Side-chain substitutions in a minibinder against a BolA-like protein

The target is a BolA-like protein from Pezizomycotina.

Target sequence: MSASSGVTPESLKALLEEKVGAVHVEIADLSGGCGQMFEAVIVSQQFEKKTTLARHRLVNAALKEQIAAIHAWTPKCHTPEEWEKKKAQA

Starting binder sequence: LSAETLWLIRNIREDIEKLKKEGLSEDEKEEFLEMSAWKFRKLGVSENDIKRIIREFREELKQPQ

Modelled complex:
């Protein structure tokens, strides 16, 4: 699928910052710039004390229209504390 | 299975490992599996392949970590 979705890493980052309170976002377009497949690291305090399922619900609700327009969305959701620990393991 | 489908399977398995550590109710397991099935439908994966993939994920969720 080569058609562009109109969804960009920049637009996704802005929405995550606005609606999910993300303080750090890393997004890769895995579709060669077509904006159809994204992998994301999302760091937000709003994920504290939430299960992985609840975090996905929060992100999916915030990005409902964008997710509907693309083929694949794979977020990895961390609290700031979890992200600092993950970076220390690198 | 396509490269995109295999990539999505790997990604979802990472989530399964986290969910196993957290513990899930049966309702939460089914919700996660339904969400996963939807992702494969968006990629255009056949219903037969989706059923097989979801069955594997369900079995993985039953295993202790």
């Amino acid at each position: 699928m080569s058609a562009s979705s109109g969804v960009t890493p920049e637009s996704l980052k802005a929405l995550l910052e606005e609606k999910v309170g993300a303080v750090h976002v890393e997004i890769a377009d895995l579709s060669g710039g077509c904006g159809q497949m994204f992998e994301a690291v999302i760091v937000s305090q709003q994920f504290e004390k939430k299960t992985t399922l609840a975090r996905h619900r929060l992100v999916n609700a915030a990005l409902k229209e964008q997710i509907a327009a693309i083929h694949a969305w794979t977020p990895k959701c961390h609290t700031p504390e979890e992200w600092e620990k993950k970076k220390a393991q690198a | 299975l396509s490269a995109e489908t295999l990539w999505l399977i790997r990604n979802i398995r990472e989530d399964i490992e986290k969910l196993k550590k957290e513990g899930l109710s049966e309702d939460e397991k089914e919700e996660f599996l339904e969400m996963s099935a939807w992702k494969f439908r968006k990629l255009g994966v056949s219903e037969n392949d989706i059923k097989r993939i979801i069955r594997e994920f369900r079995e993985e969720l039953k295993q202790p970590q």

All structures here are computer models, and every effect on binding is predicted from them rather than measured.

The first mutant combines Leu19Met in the binder's first helix with Glu31Ala and Leu43Pro in its second, and predicted binding suffers badly. In the starting design, Leu19 rests on target Thr52, Leu43 on target His71, and Glu31 on target Leu53 while forming a salt bridge with target Arg57. The mutant cannot be placed reliably, so its contacts are unknown. Alanine cannot form a salt bridge and proline tends to break helices, but the blame cannot be apportioned. The starting design remains the current lead.

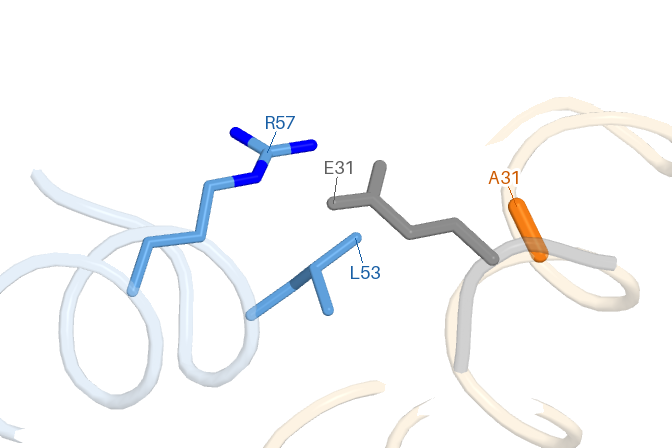
Glu31Ala is overlaid on the earlier pose near target Leu53 and Arg57, with the old side chain gray, the new one orange and target residues blue. Here and below, any dashes link polar atoms that lie close in one sampled model; only those that persist from model to model count as bonds in the text.

Glu17Ala, in the first helix, reads as a non-event for predicted binding. Neither glutamate nor alanine keeps up any contact with the target, which probably explains why the charge is dispensable. The substitution is not carried forward.

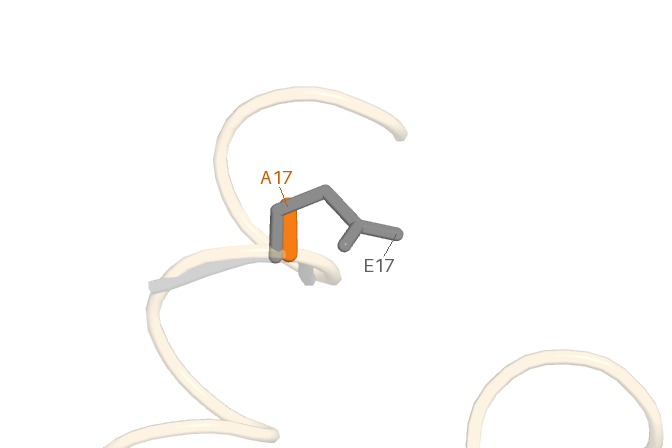
Glu17Ala is shown with no target residue near enough to draw.

Taken together, Lys18Ser, Leu19Lys and Leu43Arg appear to disfavor modelled binding strongly. In the current lead, first-helix Lys18 only grazes target Thr52, Lys76 and His78, while the leucines lie against target Thr52 and His71. No dependable arrangement emerges for the mutant. Placing positive charges where nonpolar side chains had packed is a plausible cause, and the lead is unchanged.

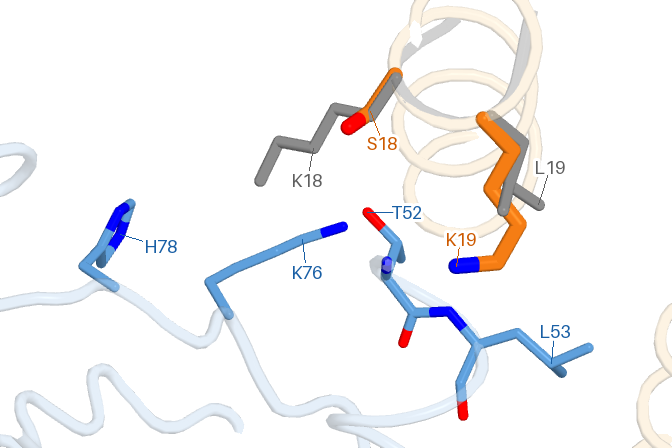
Leu19Lys and Lys18Ser are overlaid on the earlier pose beside target Thr52, Leu53, Lys76 and His78.

Introduce Lys18Tyr with Lys42Thr and the result is a steep decline in predicted binding. Tyr18 stays as peripheral as the lysine it replaces. On the second helix, Lys42 donates hydrogen bonds to the target backbone at Ile67 and Ile70, whereas the shorter threonine settles against target His71. Binder Lys39 gains a hydrogen bond to the backbone of target Trp73, but binder Phe32 leaves target Leu53. The losses seem to outweigh the gains, and the pair is dropped.

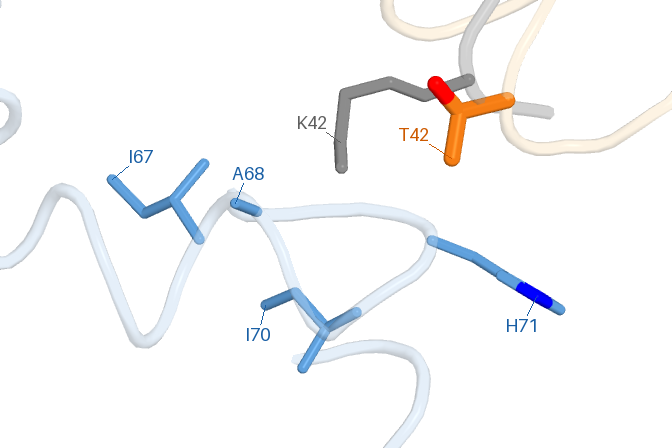
Lys42Thr is shown with target Ile67, Ala68, Ile70 and His71.

The mutant carrying Glu28Asp, Phe32Arg and Lys39Asn, all in the second helix, falls far short of the current lead in predicted binding. Asp28 still meets target Leu53 and adds a salt bridge to target Arg57, while position 39 remains marginal. Arg32, however, gives up the phenylalanine's contact with Leu53. Binder Met35 also leaves that leucine, and binder Asn11 loses its backbone hydrogen bond with target Lys76. The new ion pair apparently cannot make up for the thinner nonpolar cover.

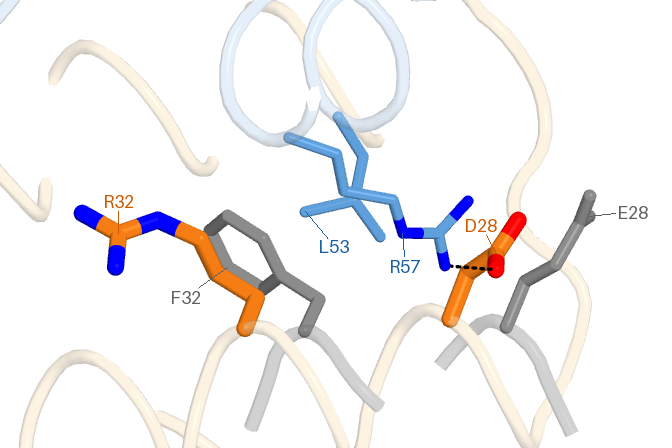
Glu28Asp and Phe32Arg are shown with target Leu53 and Arg57.

With Asn11Met, in the first helix, predicted binding is essentially unaffected. Methionine lies against target Thr74 as asparagine does, and the backbone hydrogen bond with target Lys76 survives. These contacts evidently do not require the side-chain amide, though the current lead keeps Asn11.

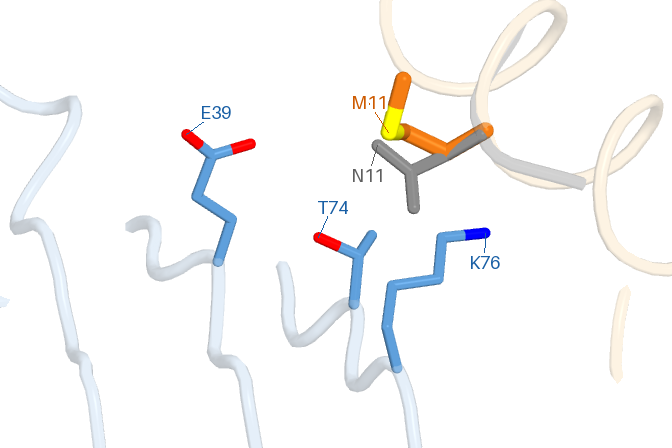
Asn11Met is shown with target Glu39, Thr74 and Lys76.

The second-helix pair Met35Thr and Lys42Met amounts to a large loss for predicted binding. Thr35 no longer reaches target Leu53, and binder Phe32 loses its hold there too. Met42 leans on target His71, but its side chain cannot donate the lysine's hydrogen bonds to target Ile67 and Ile70. Either change could be responsible, and neither is kept.

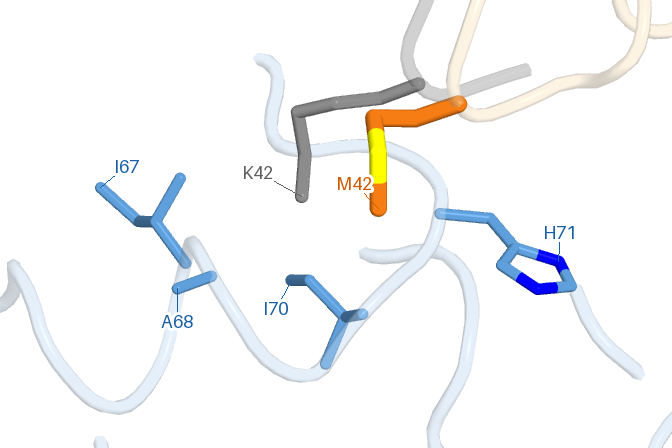
Lys42Met is shown with target Ile67, Ala68, Ile70 and His71.

Taken on its own, Leu19Arg appears to disfavor computed binding severely. Leucine packs against target Thr52, whereas with arginine the binder finds no convincing position. Because this substitution stands alone, it suggests that the site tolerates a long, charged side chain poorly, in line with the earlier mutant containing Lys19.

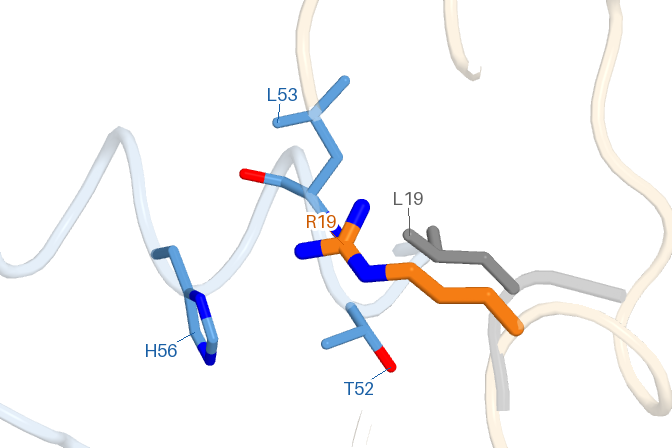
Leu19Arg is shown with target Thr52, Leu53 and His56.

Introduce Glu22Pro, near the end of the first helix, and predicted binding drops sharply. Glu22 nestles against target Thr51 and Thr52, hydrogen bonding to both the backbone and the side chain of the latter. The mutant's placement is uncertain, but a proline side chain can make neither bond and may also distort the helix.

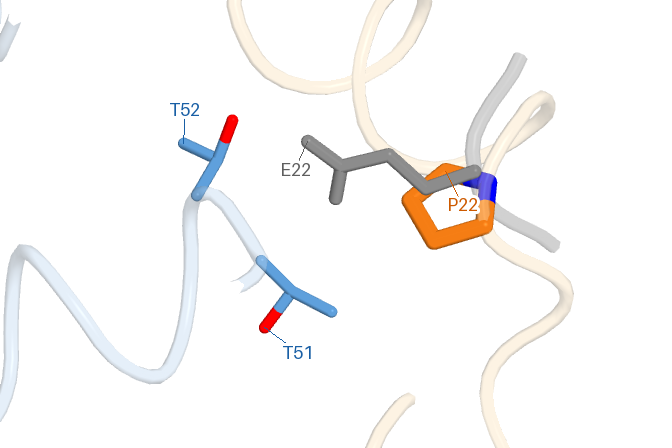
Glu22Pro is shown with target Thr51 and Thr52.

The Lys42Glu mutant is predicted to underperform the current lead by a wide margin. Like threonine and methionine before it, glutamate contacts target His71 and forfeits the hydrogen bonds to target Ile67 and Ile70. This time the position is tested alone. A reasonable inference is that the backbone carbonyl oxygens in this region suit a positive side chain and repel a negative one.

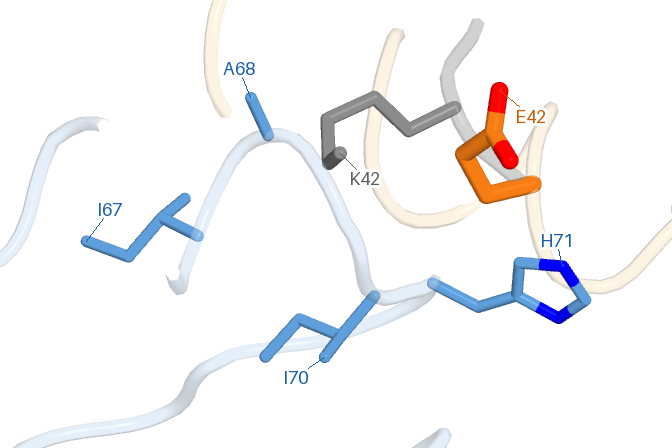
Lys42Glu is shown with target Ile67, Ala68, Ile70 and His71.

When Leu19His, Glu28Phe and Glu31Asp are combined, predicted binding suffers heavily. The original residues cover target Thr52 and Leu53, with Glu31 also pairing with target Arg57. The mutant yields no trustworthy complex, so contacts cannot identify the cause, although once again a more polar residue replaces Leu19. The lead stands.

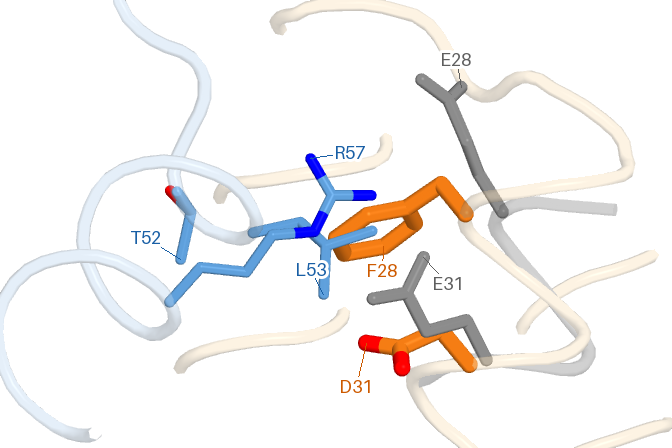
Glu31Asp and Glu28Phe are overlaid on the earlier pose beside target Thr52, Leu53 and Arg57.

The set Leu8Tyr, Glu22Asp and Phe32Leu registers as a major loss for computed binding. In the current lead, first-helix Leu8 just brushes target Thr74, Glu22 bonds to target Thr52, and Phe32 covers target Leu53. How the mutant sits is unresolved. Aspartate keeps the charge but is a methylene shorter, so it may not reach the threonine; the other substitutions could matter as much.

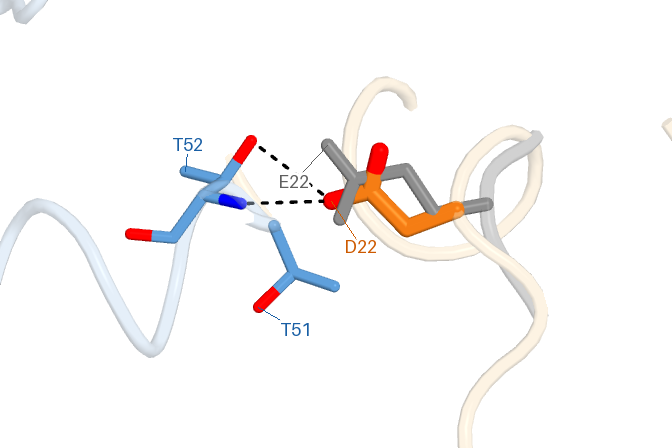
Glu22Asp is shown with target Thr51 and Thr52.

Taken as a pair, Asn11Glu and Glu31Asp appear to disfavor predicted binding greatly. Glu11 stays on target Thr74 and forms a salt bridge with target Lys76, but brings its negative charge close to target Glu39. Asp31 retains the bridge to target Arg57 while losing contact with target Leu53. Repulsion, lost packing or both may be at work, and the starting design is still the lead.

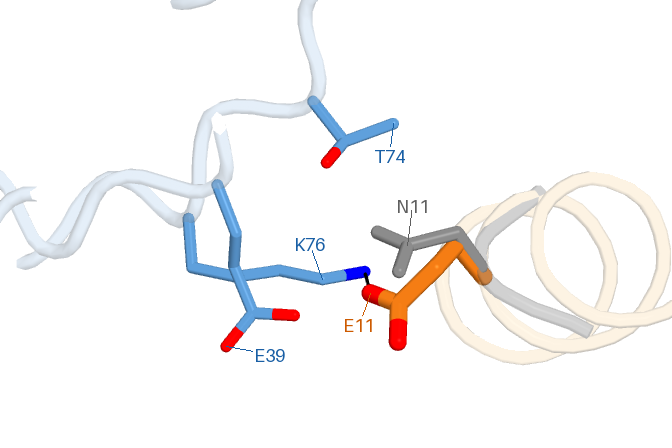
Asn11Glu is shown with target Glu39, Thr74 and Lys76.

Introduce Glu34Asp and Trp38Tyr into the second helix and predicted binding improves. Position 34 has no lasting target contact before or after. Trp38 has none either, and the smaller tyrosine only skims target Ala68. The contacts do not explain the gain, and neither substitution can be credited alone. Both enter the current lead.

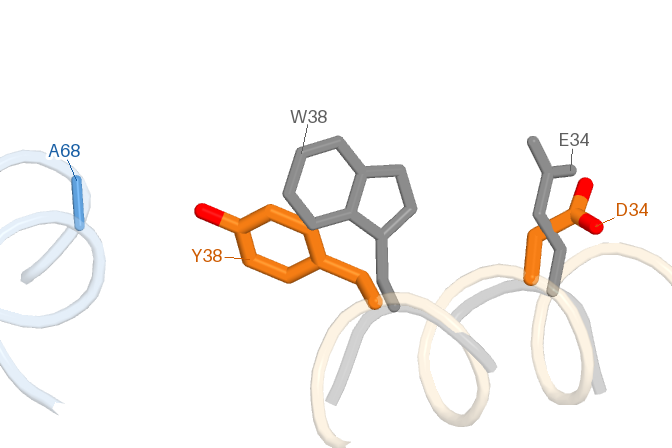
Trp38Tyr and Glu34Asp are shown with target Ala68.

The Trp7Tyr mutant, altered in the first helix, outperforms this new lead in predicted binding. Tryptophan spreads across target Leu30, Met37 and Thr74. Tyrosine keeps the Leu30 contact and adds a hydrogen bond to target Glu39. Nearby, binder Asn11 exchanges its backbone hydrogen bond with target Lys76 for a side-chain one, and binder Asp15 loses its salt bridge to that lysine. A hydroxyl well matched to the carboxylate may be worth more than the contacts surrendered. Tyr7 is carried forward.

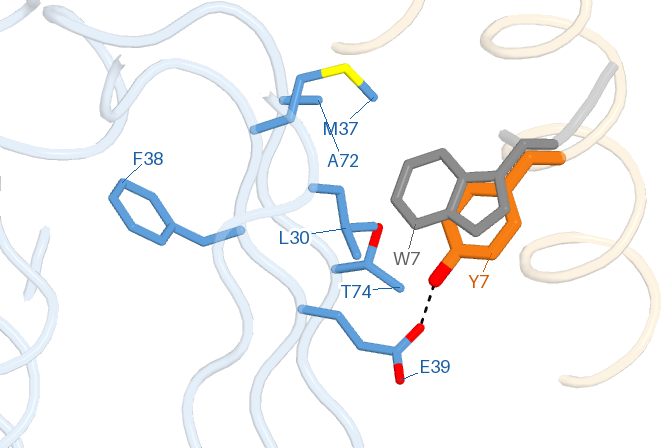
Trp7Tyr is shown with target Leu30, Met37, Glu39, Thr74 and their neighbors.

In the case of Asn11Gln, predicted binding suffers. Glutamine preserves the contact with target Thr74 and the hydrogen bond to target Lys76, yet binder Asp15 slips off target Thr52 and binder Glu31 off target Leu53. Length alone is an unlikely cause, since methionine was tolerated in the starting design. Holding the hydrogen bond with a longer side chain may shift the binder. Asn11 stays.

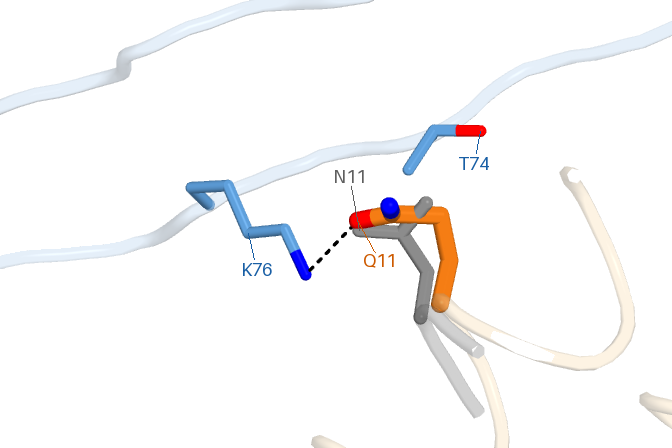
Asn11Gln is shown with target Thr74 and Lys76.

Leu43Ser, in the second helix, comes out about neutral for predicted binding. Leucine lies against target His71, which the small, polar serine hardly reaches, so this packing seems to contribute little. The earlier losses involving position 43 may therefore reflect the accompanying substitutions, or effects peculiar to proline and arginine. The lead retains Leu43.

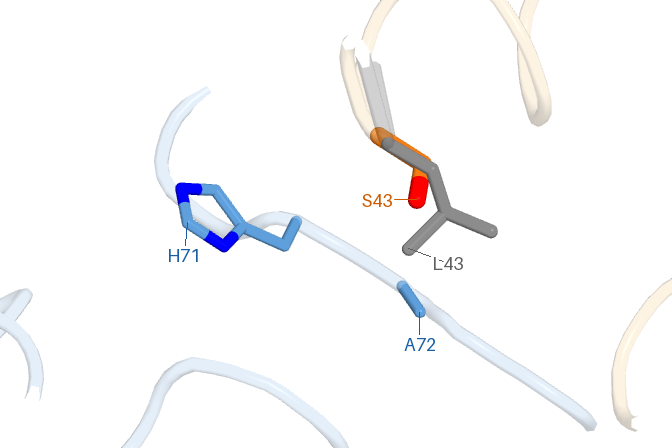
Leu43Ser is shown with target His71 and Ala72.

Taken together, Glu4Pro and Leu8Met in the first helix and Lys39Ser in the second appear to favor modelled binding. Pro4 keeps the glutamate's contact with target Met37 and sits near the start of the helix, where proline is usually tolerated. Whereas Leu8 only brushed target Thr74, the longer Met8 packs against target Ala72. Lys39 had glancing contacts with target His56, His71, Trp73 and Pro75, and serine keeps only that with His71.

Elsewhere, binder Asn11 loses its hydrogen bond to target Lys76, and binder Lys42 trades its bonds to target Ile67 and Ile70 for a backbone hydrogen bond with target His71. Added nonpolar packing is a plausible source of the gain, but no substitution is isolated. The mutant becomes the current lead.

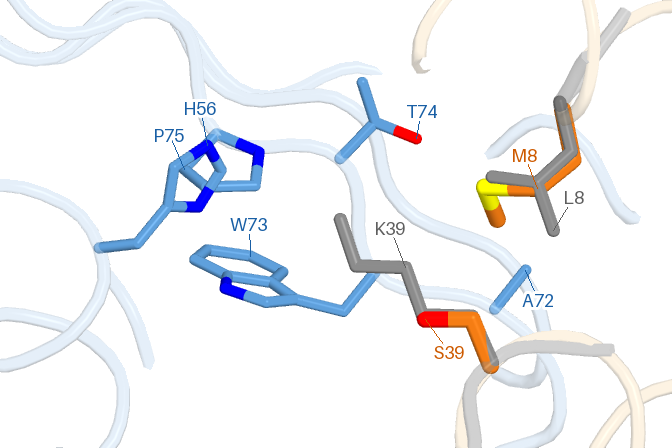
Leu8Met and Lys39Ser are shown with target His56, Ala72, Trp73, Thr74 and Pro75.

The best design overall carries Glu4Pro, Trp7Tyr, Leu8Met, Glu34Asp, Trp38Tyr and Lys39Ser. It is predicted to bind far better than the starting design, and its interface is modelled with confidence.

Final binder sequence: LSAPTLYMIRNIREDIEKLKKEGLSEDEKEEFLDMSAYSFRKLGVSENDIKRIIREFREELKQPQ

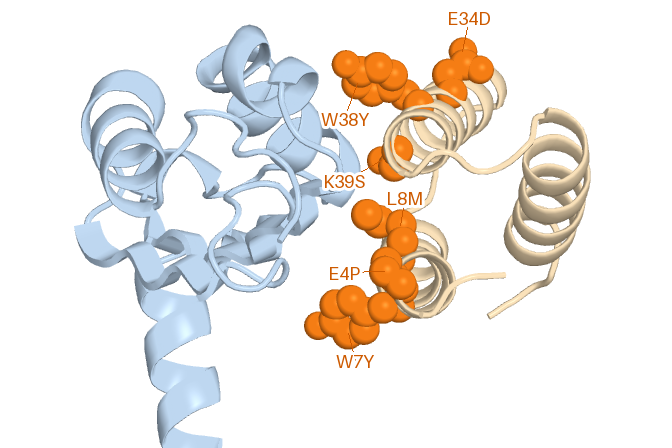
The whole final complex is shown with the target pale blue, the binder pale orange and the side chains that differ from the start as orange spheres.

The predictions favor a binder that encloses target Thr52 and Leu53 with nonpolar side chains, here Leu19, Phe32 and Met35. Acidic binder residues border this patch: Glu22 hydrogen bonds to target Thr52, Asp15 to target His56, Glu28 rests on target Leu53, and Glu31 reaches both that leucine and target Arg57. Against the target's strands, they favor tyrosine at binder position 7, its ring on target Leu30 and its hydroxyl toward target Glu39. Pro4 and Met8 supply neighboring nonpolar contacts, though they are supported only as a group with Ser39. Beside target Ile67 and His71, lysine is preferred at binder position 42, even though its hydrogen bonding partners vary.

The clearest things to avoid are arginine at binder position 19, proline at 22 and glutamate at 42, each very costly alone in the predictions, and less severely glutamine at 11. Combined mutants also caution against shortening Glu22 or Glu31, stripping nonpolar cover from target Leu53, and placing a negative charge beside target Glu39.